# Shaping a nanobody against a DUF4440 protein

The target is a DUF4440 domain-containing protein from Pseudomonas cremoricolorata. Its modelled binding site spans several strands, nearby loops and part of a helix, mixing charged and hydrophobic side chains.

Target sequence: MDTDIKRQLLNLERELLQPQTRRDPRKLDQLLADTFIEFTASGSTCNKPQAINALHSETPNERILENFHLQVLTPDVAVATYRCVQRDEHGAMVTSLRSSVWRLGVVGWQMVFHQGTRVDR

Starting binder, a 117-residue nanobody: QVQLQESGGGLVQAGGSLRLSCKASGIKVSEKRMTWYRQAPGKERELVALITDDDSTATVDSVKGRFTISRDNVQNTVYLEMNNLKPEDTAVYYCNAKDFSTNKPYWGQGTQVTVSS

All structures and outcomes here are computed predictions, unconfirmed by experiment. Residues are numbered sequentially along each chain, without an antibody scheme. Each design is made from the best one so far, the current lead, and compared with it.

## The CDR3 and CDR2 loops

The binder's Asn103, in CDR3, hydrogen-bonds to the target's Arg83. Does Asn103→Leu give a binder at least as good as the starting design?

Result: No, it is predicted to fall short. No reliable pose emerges, so we can only infer that the starting interface depends on that hydrogen bond.

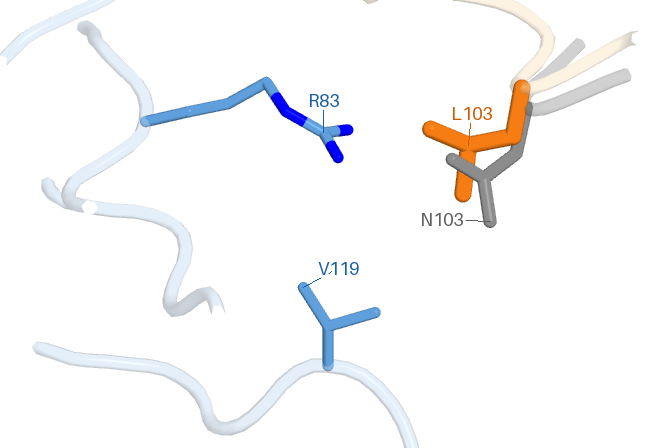
Asn103→Leu laid onto the earlier pose near Arg83 and Val119, with the old side chain gray, the new one orange and target residues blue. Only one of the repeated predictions is pictured each time, with dashes for its possible hydrogen bonds; the text goes by what most predictions agree on, which may be fewer bonds.

In CDR2, Thr59 hydrogen-bonds through its backbone to the target's Arg87. Is the Thr59→Gln design a poorer binder?

Result: Yes, it is modelled as poorer, and its placement is uncertain. Glutamine offers the same backbone groups, so the contacts do not explain the loss.

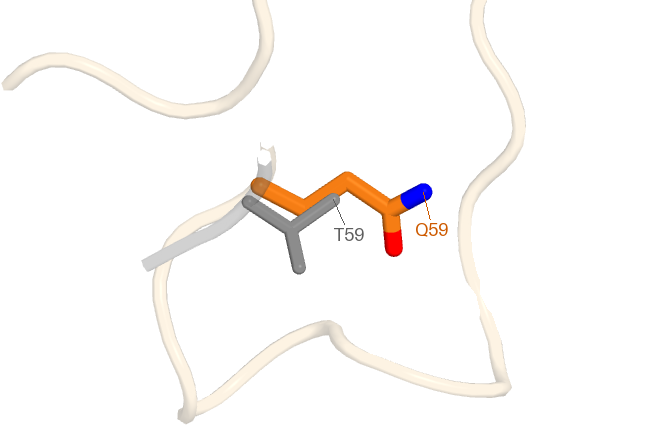
Thr59→Gln, with no target residue close enough to draw.

Leu50, also in CDR2, only grazes the target's Ile64. Might Leu50→Tyr be expected to bind more poorly?

Result: Yes, poorer binding is expected. There is no dependable pose to inspect, but the larger, more polar tyrosine may fit badly beside Ile64.

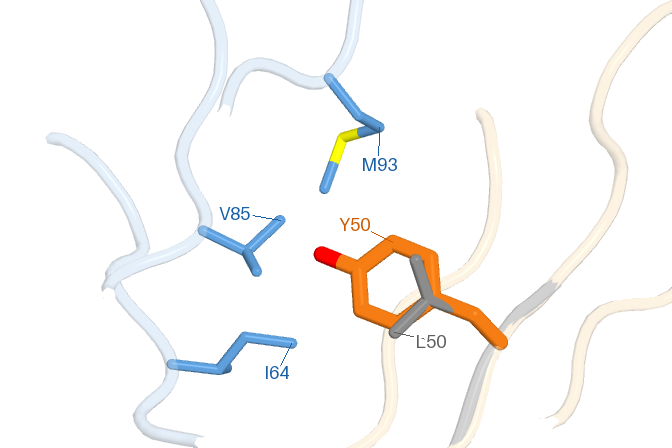
Leu50→Tyr laid onto the earlier pose, with the target's Ile64, Val85 and Met93.

Ser56 of CDR2 rests against the same Ile64. Does Ser56→Gln improve affinity?

Result: No, predicted affinity drops, and the starting design remains the current lead. The binding geometry is unclear; a long, neutral side chain may be a poor match here.

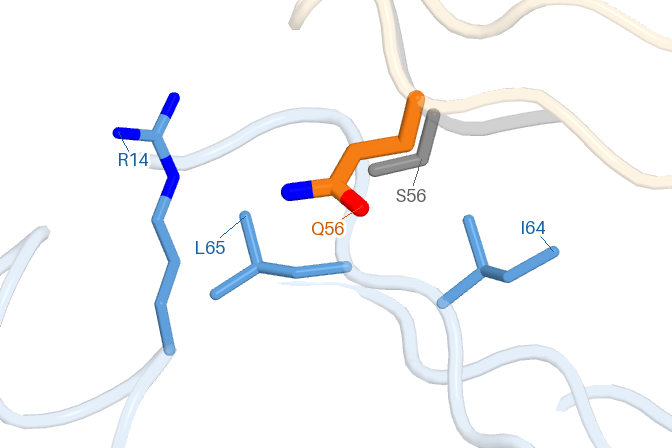
Ser56→Gln with the target's Arg14, Ile64 and Leu65.

Now take four swaps together: Ser56→Asp and Ala58→Leu in CDR2, with Asn103→Leu and Pro105→Glu in CDR3. Ser56 lies against the target's Ile64, Ala58 brushes its Ile64 and Met93, Asn103 bonds to its Arg83, and Pro105 has no lasting contact. Is the combination at least as good as the current lead?

Result: Yes, it is predicted to surpass it, and all four swaps carry forward. Asp56 keeps the Ile64 contact, forms a salt bridge with the target's Arg14 and hydrogen-bonds to its Leu65 backbone. Leu58 packs against the target's Ile64 and Arg87, Leu103 skims Arg83, and Glu105 finds no steady partner.

Elsewhere, the binder's Leu50 and Thr52 gain packing against Met93 and Leu65, respectively. Its Asp54 trades a salt bridge with Arg14 for a backbone hydrogen bond, and Thr59 loses its bond to Arg87. A closer CDR2 fit plausibly outweighs Asn103→Leu, which hurt alone, but no single swap can take the credit.

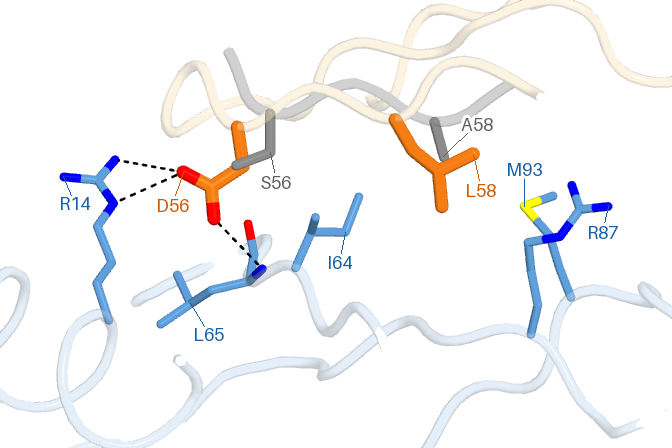
Ser56→Asp and Ala58→Leu with the target's Arg14, Ile64, Leu65, Arg87 and Met93.

Ser101 in CDR3 makes no sustained contact with the target. Is the Ser101→Asn design a poorer binder?

Result: No, it is modelled as equivalent, and the current lead stands. Asparagine finds no partner either, which probably explains the indifference.

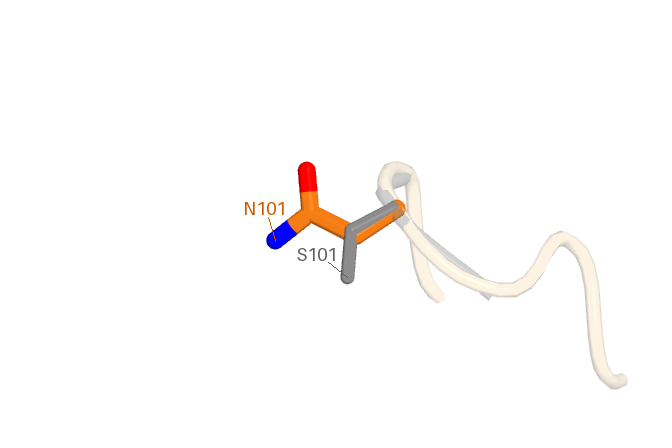
Ser101→Asn, with no target residue near enough to show.

## Where the target's helix meets its strands

Asp54 in CDR2 lies against the target's Leu65, hydrogen-bonds to the backbones of its Asn67 and Phe68, and bonds to Arg14 through its own backbone. Might Asp54→Val be expected to bind more poorly?

Result: No, it is predicted to bind far better and becomes the current lead. Val54 keeps the backbone bond and packs against the target's Leu10, Arg14 and Leu65, while the binder's Arg33 loses packing against the target's Glu66. Covering this largely hydrophobic patch probably pays more than aspartate's hydrogen bonds did, since stripping water from a charge is costly.

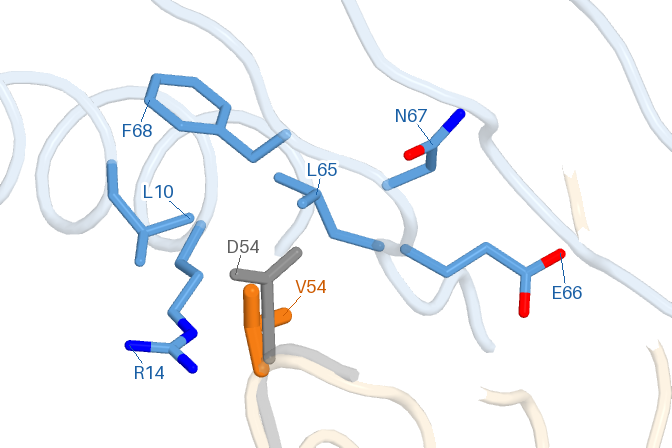
Asp54→Val with the target's Leu10, Arg14 and Leu65 through Phe68.

## Around the target's Glu66 and Asn67

Consider Lys28→Thr and Ser30→Arg in CDR1, together with Lys98→Leu and Phe100→Leu in CDR3. Neither CDR1 residue has a steady contact, Lys98 sits near the target's like-charged Arg83, and Phe100 lies across its Glu66, Asn67 and Arg83. Does this set improve affinity?

Result: No, computed affinity is steady, and the set is dropped. Thr28, Arg30 and Leu98 make no lasting contacts. Leu100 reaches Glu66 and Asn67 but not Arg83, and the binder's Asp53 gains packing against Glu66. Gains and losses may be cancelling.

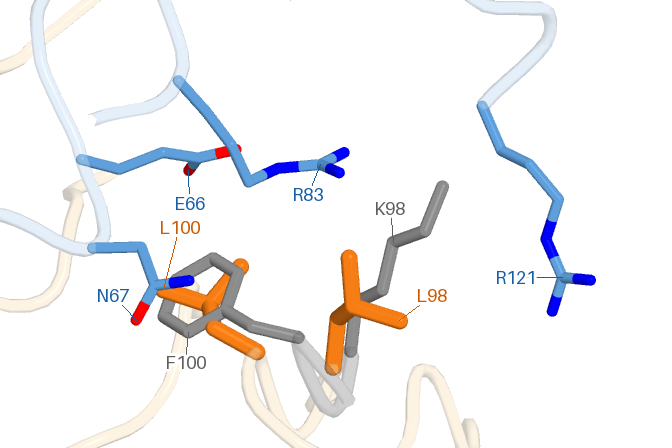
Phe100→Leu and Lys98→Leu with the target's Glu66, Asn67, Arg83 and Arg121.

Asp53 in CDR2 hydrogen-bonds to the backbone of the target's Asn67. Does Asp53→Asn at least match the current lead?

Result: No, it is predicted to fall far short. Asn53 still bonds to that backbone, so the contacts leave the drop unexplained. A charged carboxylate may simply be the stronger acceptor.

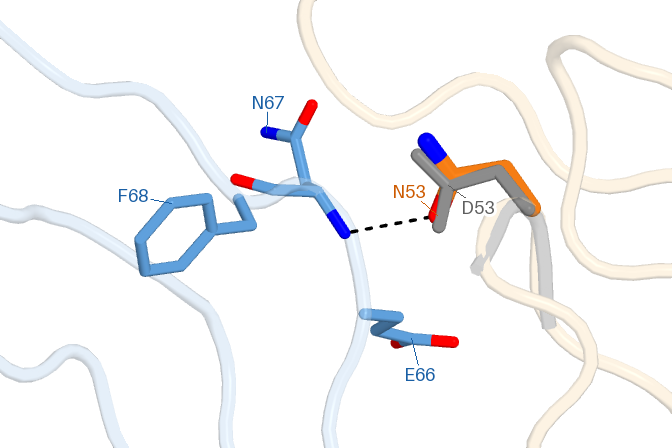
Asp53→Asn with the target's Glu66, Asn67 and Phe68.

Arg33 in CDR1 forms a salt bridge with the target's Glu66 but also sits near its positive Arg83. Is the Arg33→Leu design a poorer binder?

Result: Yes, it is modelled as far poorer, with no trustworthy pose. The salt bridge likely anchors the binder and outweighs the neighbouring repulsion.

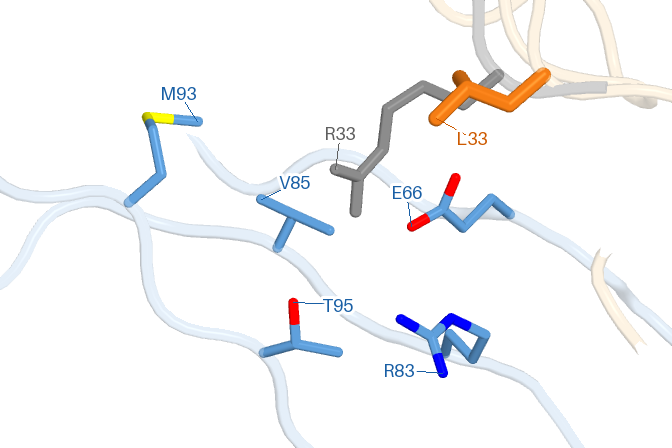
Arg33→Leu with the target's Glu66, Arg83, Val85, Met93 and Thr95.

## CDR2 against the target's Leu65 and Ile64

The binder's Val54 nestles against the target's Leu10, Arg14 and Leu65, its backbone bonded to Arg14. Might Val54→Pro be expected to bind more poorly?

Result: Yes, far poorer binding is expected. Pro54 keeps only the Leu10 contact. The binder's Thr52 leaves Leu65 and bonds to Glu66, while Asp53 now bonds to Asn67 backbone to backbone. Proline's rigid ring probably distorts the loop.

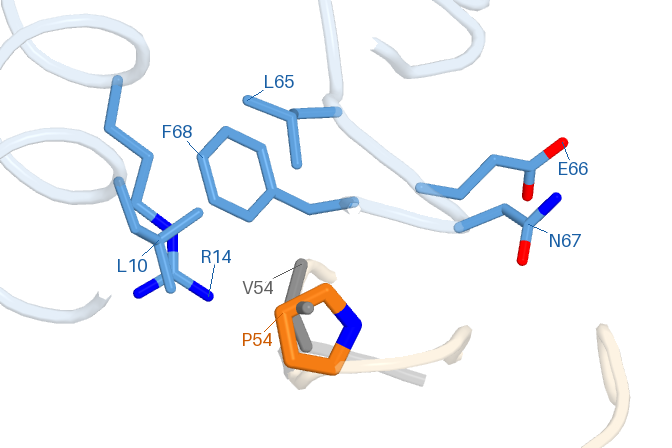
Val54→Pro with the target's Leu10, Arg14 and Leu65 through Phe68.

In the current lead, Leu58 presses against the target's Ile64. Does Leu58→Arg improve affinity?

Result: No, predicted affinity drops. Arg58 retains the Ile64 contact and bonds to the backbone of the target's Glu62, but it approaches Arg87, where repulsion may cost more than the bond earns.

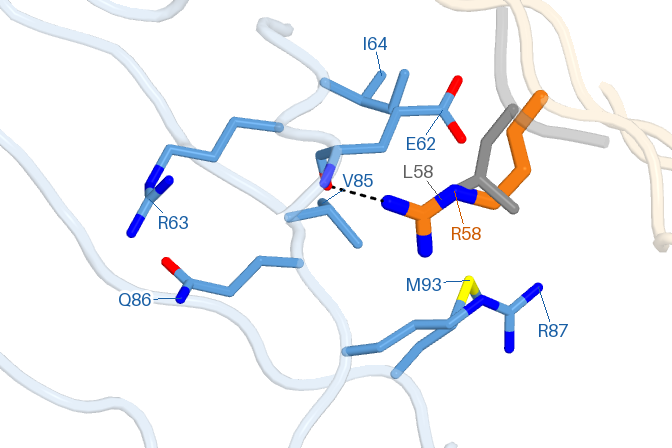
Leu58→Arg with target residues including Glu62, Ile64 and Arg87.

Leu58→Asp puts the opposite charge in place of that leucine beside Ile64. Is this design at least as good as the current lead?

Result: No, it too is predicted to fall short. Asp58 touches Ile64 and forms a salt bridge with Arg87, but lies near the target's negative Glu62. Either charge meets a like charge here, which suggests why neutral leucine fits better.

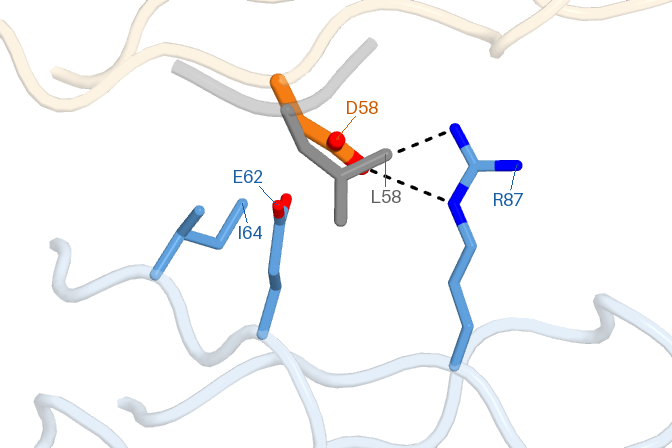
Leu58→Asp with the target's Glu62, Ile64 and Arg87.

## CDR3 and the target's Arg83

The binder's Leu103 makes only glancing contact with the target's Arg83 and Arg121. Is the Leu103→Glu design a poorer binder?

Result: No, it is computed to be equivalent, and leucine stays. Glu103 forms a salt bridge with Arg83, perhaps earning only enough to repay the displacement of water.

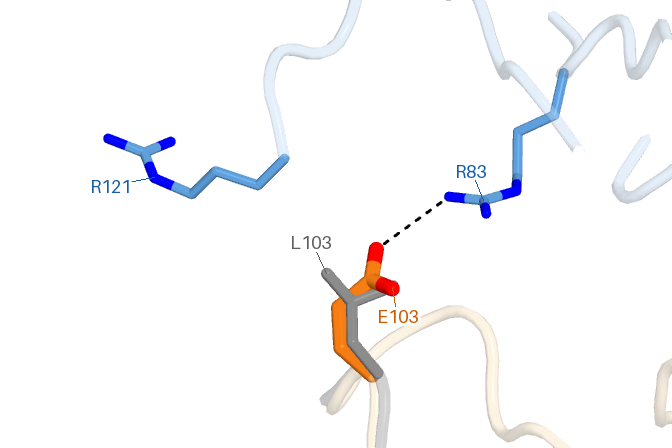
Leu103→Glu with the target's Arg83 and Arg121.

The binder's Lys98 still holds a positive charge near Arg83. Might Lys98→Leu alone be expected to bind more poorly?

Result: No, it is expected to bind better and becomes the current lead. Leu98 hardly meets Arg83, and the binder's Leu50 loses its packing against Met93, so relief from repulsion is the likely cause. In the earlier combination, the other swaps apparently offset this benefit, possibly through the loss of Phe100.

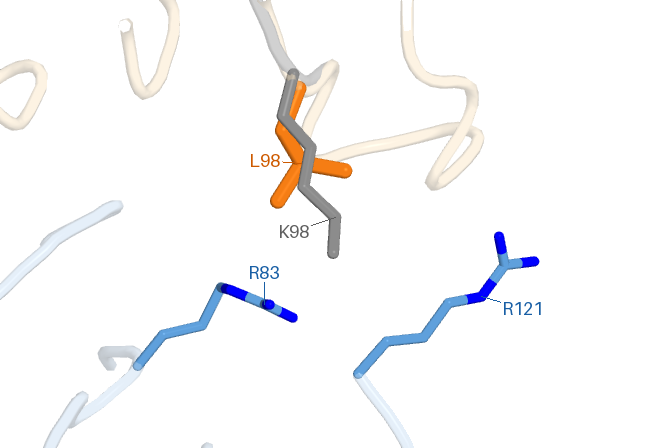
Lys98→Leu with the target's Arg83 and Arg121.

With Leu98 in place, the binder's Ser101 still lacks a steady contact. Does Ser101→Asn improve affinity now?

Result: No, predicted affinity holds level, and serine stays. Asn101 again makes no lasting contact, suggesting that this position contributes little.

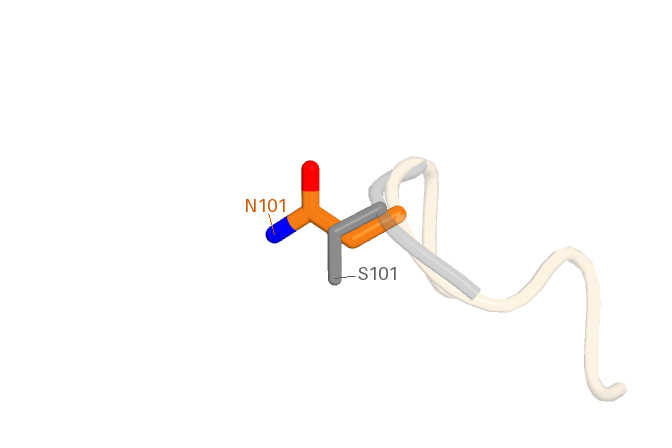
Ser101→Asn, with no target residue within drawing range.

## What this target wants

The best design carries Asp54→Val, Ser56→Asp, Ala58→Leu, Lys98→Leu, Asn103→Leu and Pro105→Glu. It is predicted to bind far better than the start, with a confidently modelled interface.

Final sequence: QVQLQESGGGLVQAGGSLRLSCKASGIKVSEKRMTWYRQAPGKERELVALITDVDDTLTVDSVKGRFTISRDNVQNTVYLEMNNLKPEDTAVYYCNALDFSTLKEYWGQGTQVTVSS

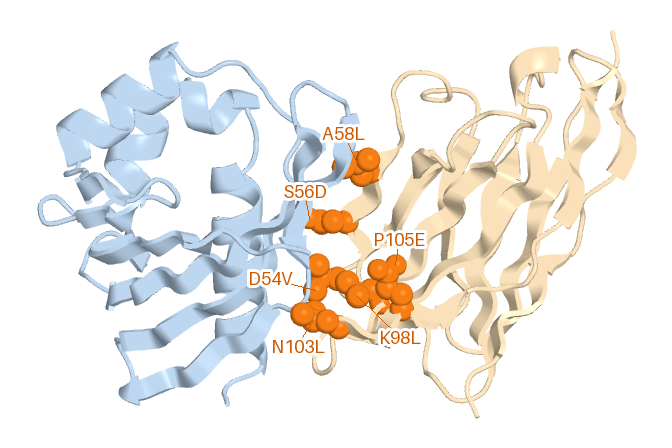
The final complex, with the target pale blue, the binder pale orange and side chains that differ from the start as orange spheres.

The predictions favor an interface carried largely by CDR2. They prefer valine at binder position 54, against the target's Leu10 and Leu65, and an uncharged, hydrophobic leucine at 58, against its Ile64 and Arg87. The binder's Leu50 and Thr52 add packing around Ile64.

Charges are favored where they have specific partners: the binder's Arg33 with the target's Glu66, and Asp53 with its Asn67 backbone. Asp56 pairs with the target's Arg14, though its benefit is never isolated. In CDR3, the predictions prefer leucine to lysine at 98, near the target's Arg83, while Phe100 covers Glu66, Asn67 and Arg83. Positions 101 and, in the improved interface, 103 tolerate the swaps tried.

The predictions argue against proline at 54, either charge at 58, and giving up Arg33 or Asp53. In the starting design, they also disfavor tyrosine at 50, glutamine at 56 or 59, and leucine at 103 on its own.